A tyrosine sits on a strand of a bacteriophage protein from Serratia, near a stretch of valines, isoleucines and alanine and a few charged residues. That surface is the target here, and the binder is a 118-residue nanobody.

Target sequence: MIISEIPLTPNNQRFRISLGGKVVNMCIQWRGVAGWTLDLTDEAGGAMAYGLPLVPGRDLLGQFRHLGINGMLVVASDVTAEEYPTKDNLGIGSHLYFVEV

Starting nanobody: EVQLVESGGGLVQPGGSLRLSCAASGYTVSNFITGWYRQAPGKGREFVAAILRSGLLLYADSVKGRFTISRDNSKNTVYLQMNSLRAEDTAVYYCAAQEIGRSSKDYWGQGTQVTVSS

Folding the sequences together gives this model.
Amino acid sequence: MIISEIPLTPNNQRFRISLGGKVVNMCIQWRGVAGWTLDLTDEAGGAMAYGLPLVPGRDLLGQFRHLGINGMLVVASDVTAEEYPTKDNLGIGSHLYFVEV
Amino acid sequence: EVQLVESGGGLVQPGGSLRLSCAASGYTVSNFITGWYRQAPGKGREFVAAILRSGLLLYADSVKGRFTISRDNSKNTVYLQMNSLRAEDTAVYYCAAQEIGRSSKDYWGQGTQVTVSS
């Protein structure tokens, strides 16, 4: 699997996931005006990245190469490259992808 | 049946350009994520570029600014324009397509050799 969708719902959620062979805890939260955000912690609960906004069209991990995650996290809607995920469409009409590099 | 056929590879000098083509049949390129991967001798396959269904373009950091992926829906073809080529770009380039959100099914072309040598 070269590009995979991380299955999300339009709800606050936490789950464990393997990204490019590294196991992390992922937390997705709706923060109102700030929109959807992403937190990553390691298996032991240690902080890796907090409060990453789900900005469409960029690698959310672009400034976090030191975390040892061999891939990119990218948000895109089904409709346009620039559409932010809405409160109700996360995982439905907008998606979080992991791109293995 | 899904088929991907790469073309456009060859030998080029450093600083030169090549355009790779991935002609698709058995699916519509706008309905899939299509991308380019490459594999140098003795190395693992690495991501180069992809175009998502929405038209979003993704690039590996190593090629950003030098390579451009594009899609021509009328020809059911995805292109990789490679500029400012370097010896490190030497590899077999593969086109790949996948349907996101449902299947682990990946489709791969046969590969096309790109050699950058003075």

Every structure and every change in binding below comes from computation, with nothing measured at the bench. Residues are numbered sequentially along each chain, without an antibody numbering scheme.

In the starting model, the nanobody's I33, L52 and I100 rest against that tyrosine, target Y97. Its framework covers target I2, M72, V99 and V101, while its R53 and D61 form salt bridges with target D78 and R65. Swaps are always in the nanobody, and each variant is compared with the reference, the best design so far.

What does S54G do in CDR2? Predicted affinity increases, and the variant becomes the reference. The serine lay against target T80, whereas glycine only skims the target from S77 to A81. Contacts alone don't explain the gain, though glycine may let the backbone turn more comfortably.

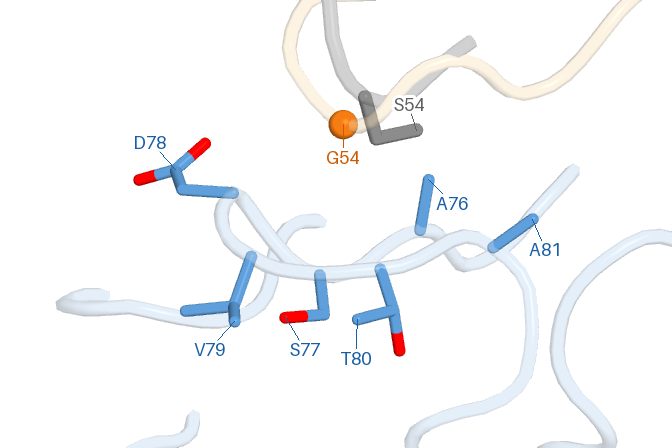
S54G beside target residues A76 to A81, with the old side chain in gray, the new one in orange and the target in blue. In every panel, a dashed line is a polar contact in that particular model; the description keeps to bonds found in a majority of the models.

How does L56F fare, two residues along? Computed binding drops sharply. The ring keeps leucine's contacts with target G57 and A81 and adds V74 and A76, but framework W108 loses target I2. The extra bulk may disturb how the nanobody sits.

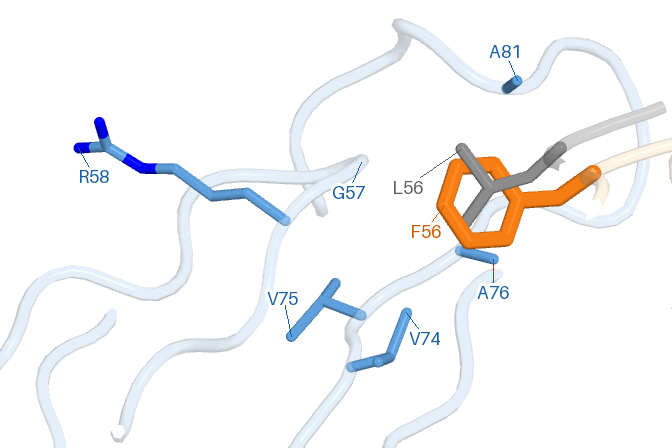
L56F among target G57, V74, A76 and A81.

What about I33M/R53N/L56I/Y59E? This set is predicted to destabilize the complex severely, and the model finds no reliable arrangement for it. Asparagine cannot make R53's salt bridge with target D78, but any of the four swaps could be responsible.

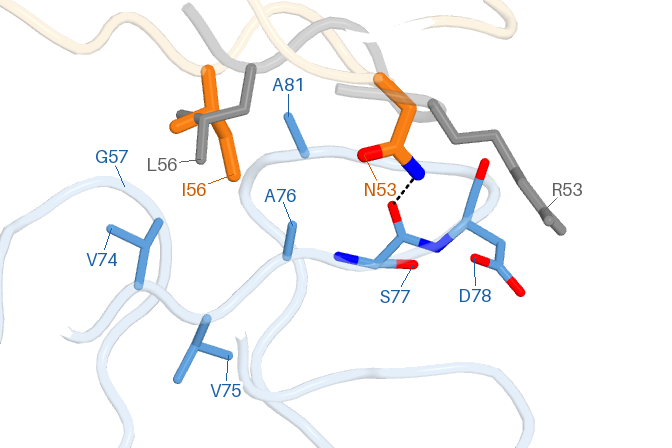
L56I and R53N with target G57, A76, D78 and A81.

And L56S/D106G? The modelled interaction gets weaker. S56 hydrogen-bonds to the backbone of target A81 but gives up leucine's contact with target G57, and position 106 loses its faint touch on target M1. The new bond may be poor payment for lost hydrophobic surface, although the two swaps can't be separated.

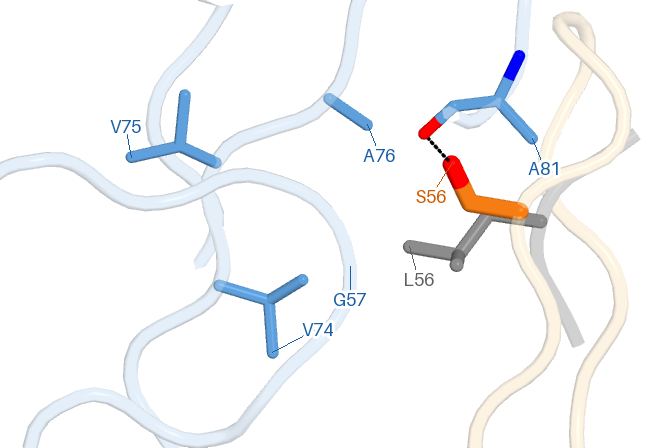
L56S near target G57 and A81.

What happens with S103L/D106E in CDR3? Computed binding goes up, and both swaps are carried forward. The old residues only grazed target M1. Now L103 lies against target S4, E5 and Y97, and the longer E106 hydrogen-bonds to the backbone of target I2. In CDR2, R53 settles against target H95 and Y97, and G54 gains a backbone bond to target S77. The credit belongs to the pair.

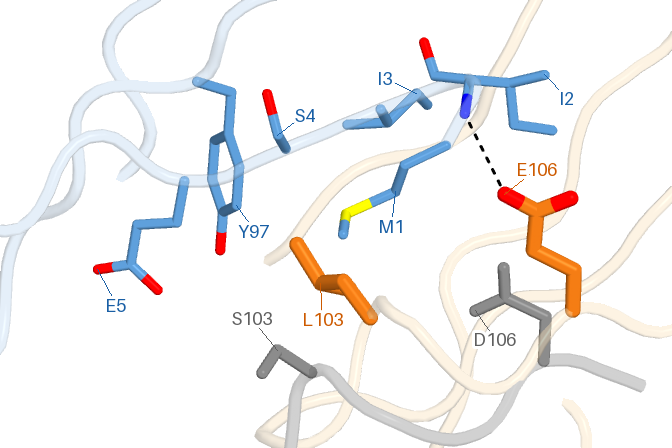
S103L and D106E with target M1 to E5 and Y97.

Does F32L in CDR1 matter? Predicted affinity decreases. Neither side chain holds a steady contact with the target, yet the new contacts of R53 and G54 disappear. F32 may help to position the neighboring loop.

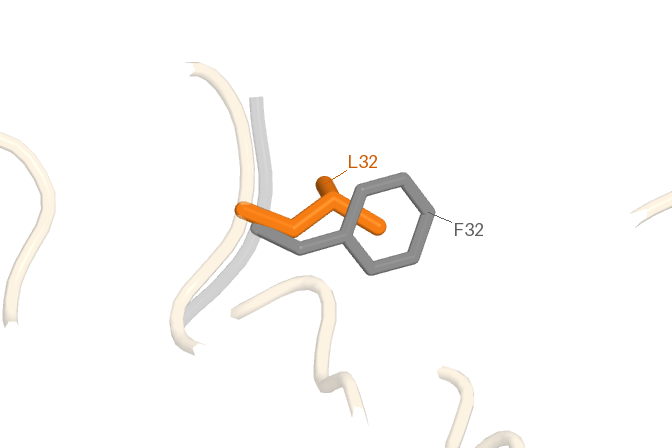
F32L, with no target residue close enough to draw.

Where does I33L/R53H lead? The variant is expected to be a weaker binder. Position 33 still touches target Y97, and H53 hydrogen-bonds to target D78, H95 and Y97, but the salt bridge to D78 is gone. A mostly neutral histidine may be a poor stand-in for arginine, though I33L could also contribute.

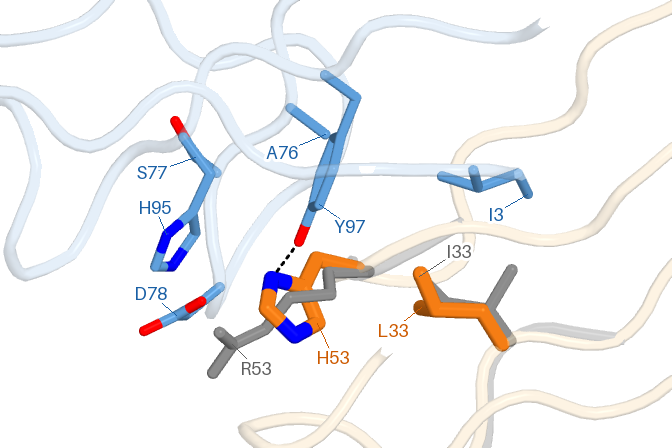
R53H and I33L with target I3, D78, H95 and Y97.

What does L52F bring to CDR2? It is predicted to stabilize the complex and joins the reference. Leucine touched target V74, while phenylalanine reaches target A76 and Y97. The broad ring probably covers this hydrophobic strand surface better, enough to outweigh R53 letting go of target H95 and Y97.

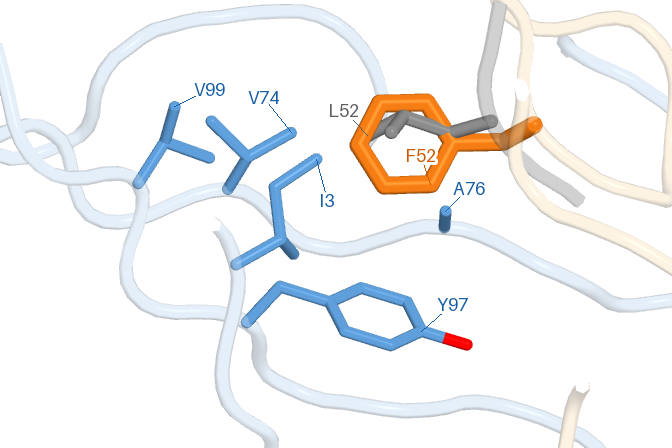
L52F among target I3, V74, A76, Y97 and V99.

How about L56V? The modelled interaction gets stronger, so valine stays. It gives up leucine's contact with target P56 but holds G57, A76 and A81, and the nanobody's F52 now reaches target V74. A compact hydrophobic side chain seems to fit this spot while leaving room for the nearby ring.

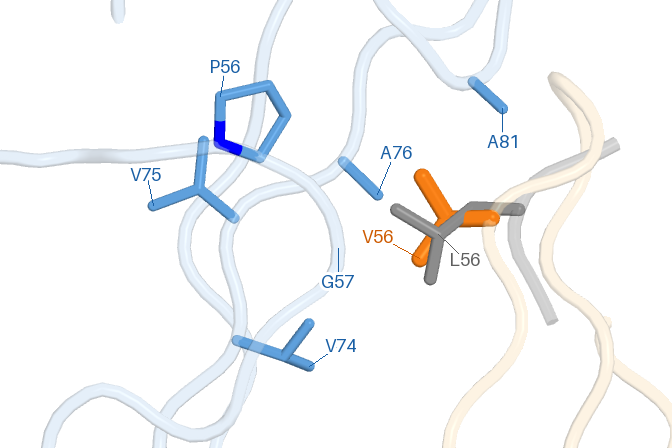
L56V with target P56, G57, A76 and A81.

What follows from E106A? Predicted affinity is essentially unchanged, and the reference keeps its glutamate. Alanine loses the hydrogen bond to the backbone of target I2 but still rests against that residue, as Q98 now does too. The bond looks dispensable.

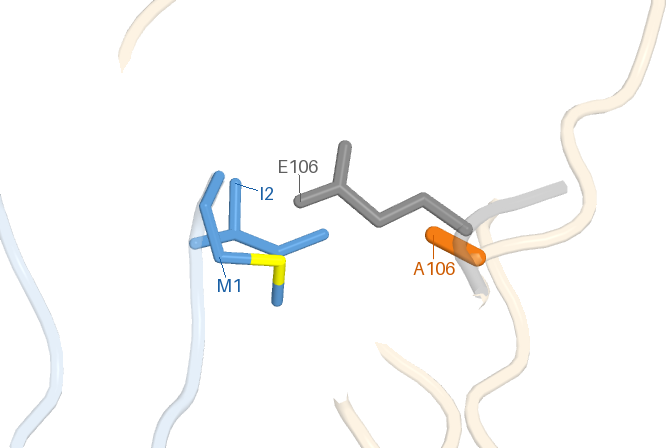
E106A beside target M1 and I2.

How does the nanobody take F52L/Y59R/A96P/E106W? Computed binding falls steeply, with no trustworthy docking left to inspect. The set removes the ring that covered target I3, V74, A76 and Y97, and a proline at the base of CDR3 could distort the fold. No single cause can be picked out.

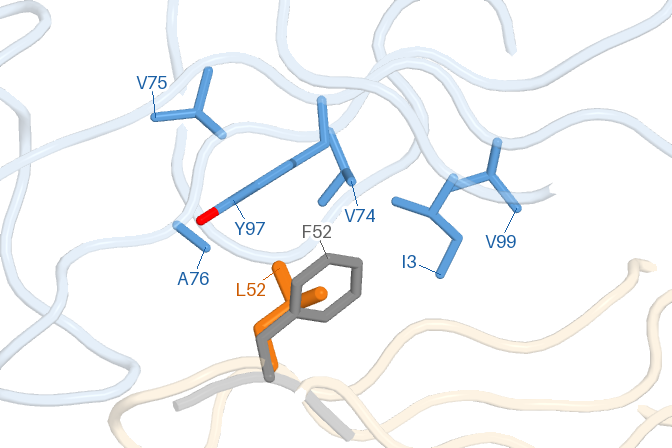
F52L laid onto the reference's pose, with target I3, V74, A76 and Y97.

What does S104N change? The modelled interaction holds level, and the swap is not kept. Serine only brushed target M1 and asparagine makes no lasting contact, so little was at stake.

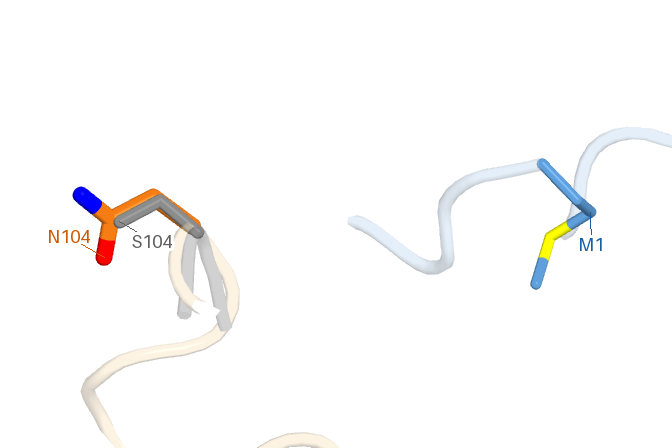
S104N near target M1.

What about G55W in CDR2? Predicted affinity decreases by a large margin. Glycine hardly met target A81, while tryptophan presses on target S77, T80 and A81. The whole nanobody shifts, picking up target M1 but losing the contacts of I33 with target Y97, F47 with V99 and F52 with A76. The ring apparently finds room at the expense of the central interface.

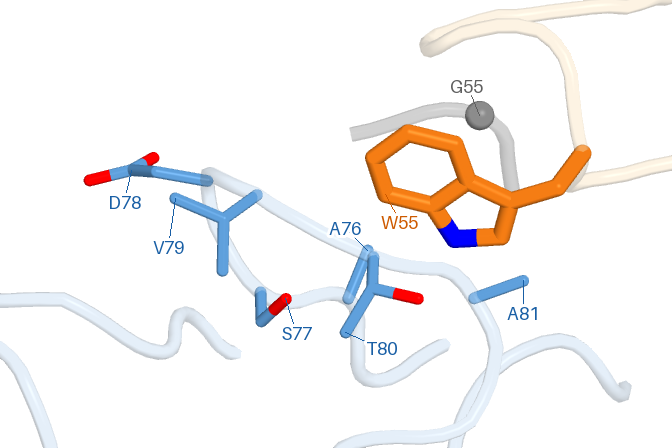
G55W beside target S77, T80 and A81.

Does L57N make a difference? Computed binding stays about where it was, and so does the reference. Both side chains only graze target G57, so polarity seems to matter little here. R53 shows its salt bridge to target D78 again, with no evident gain.

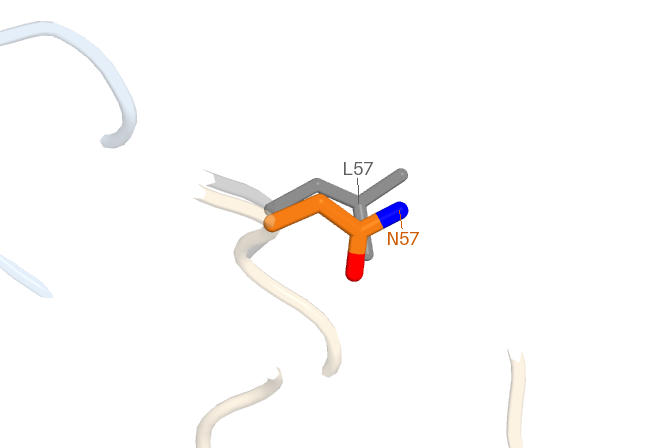
L57N, with no target residue near enough to be shown.

And L58I/E99R? The variant is expected to bind about as well as the reference and is set aside. Position 58 keeps target M72 and V74 while trading target V99 for target R58, and position 99 stays off the interface. I100 gains target Y97 and R53 bridges to target D78, but L103 loses target S4, E5 and Y97, so the changes may cancel.

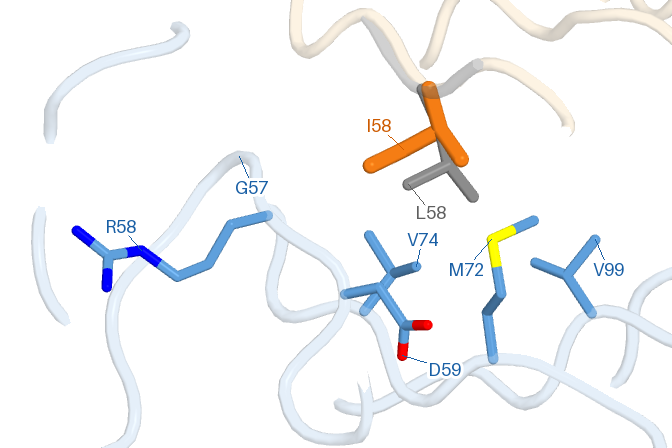
L58I among target R58, M72, V74 and V99.

What does V56F do, with F52 now nearby? The modelled interaction weakens. F56 adds target V74 to valine's contacts just as F52 loses it, suggesting that the rings compete for space. Phenylalanine at 56 has now lowered predicted affinity in two backgrounds.

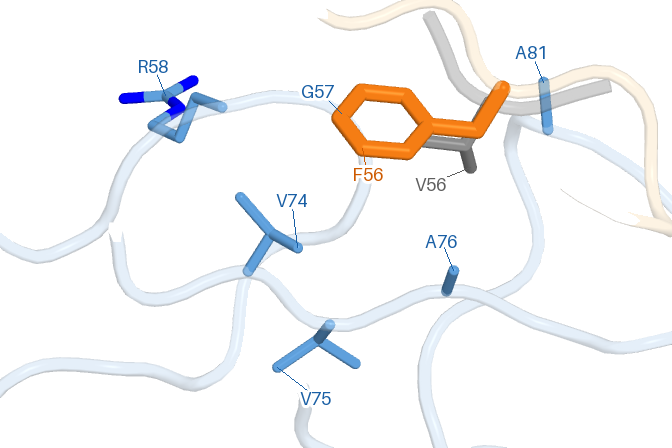
V56F with target G57, V74, A76 and A81.

How does L57T/L58I/E99R/I100N turn out? Predicted affinity increases, and all four swaps enter the reference. I58 trades target V99 for target R58 and D59, while T57, R99 and N100 make little or no contact. Elsewhere in CDR3, G101 forms a backbone hydrogen bond with target E5 and R102 lies against the same residue, while R53 bridges to target D78. Since L58I/E99R was neutral, L57T or I100N probably matters, perhaps by reshaping a loop, but neither is tested alone.

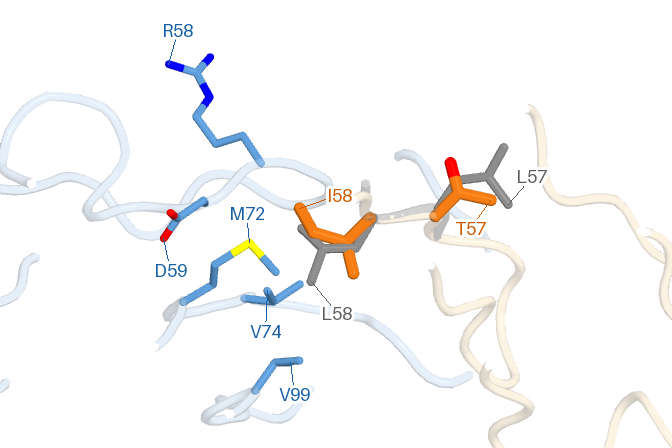
L58I and L57T with target R58, D59, M72 and V74.

What comes of A50N/I58V/R102Y/S104I? Computed binding goes down. N50 gains contact with target I3, and I104 stays at the fringe. The shorter V58 no longer reaches target R58 and D59, and Y102 touches target E5 without arginine's salt bridge. Either loss could explain the result.

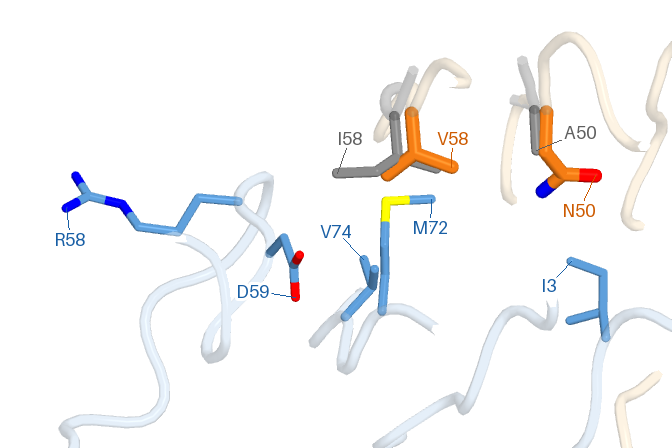
I58V and A50N with target I3, R58, D59, M72 and V74.

The best design overall is therefore the reference that took in L57T/L58I/E99R/I100N, on top of S54G, S103L/D106E, L52F and L56V. It is expected to be a far stronger binder than the start, and its interface is modelled with confidence.

Final nanobody: EVQLVESGGGLVQPGGSLRLSCAASGYTVSNFITGWYRQAPGKGREFVAAIFRGGVTIYADSVKGRFTISRDNSKNTVYLQMNSLRAEDTAVYYCAAQRNGRLSKEYWGQGTQVTVSS

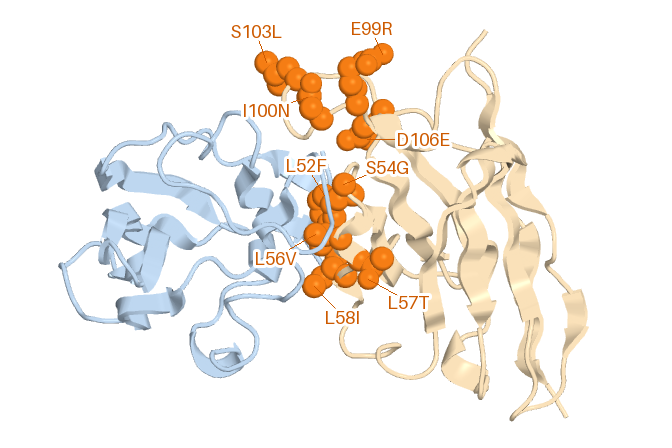
The final complex, with the target in pale blue, the nanobody in pale orange and side chains that differ from the start as orange spheres.

For this target, the predictions favor a closely fitted hydrophobic center. In the nanobody, that means an aromatic ring at 52 over target I3, V74, A76 and Y97, a compact valine at 56 against target G57, A76 and A81, and leucine or isoleucine at 58 on target M72 and V74. I33 rests on target Y97, framework F47 covers target M72, V99 and V101, and Y37 and W108 meet target I2.

Around that center, the favored design pairs charges: the nanobody's R53 with target D78, D61 with target R65, and R102 with target E5. Its Q98 and G101 hydrogen-bond to the target backbone at I3 and E5. The predictions also favor glycine at 54 and keeping F32, even though F32 makes no steady contact, while positions 57, 104 and 106 tolerate the modest single swaps tried. They argue against large rings at 55 and 56, which add local contacts yet lower predicted affinity, and, less firmly, against giving up the arginines at 53 and 102.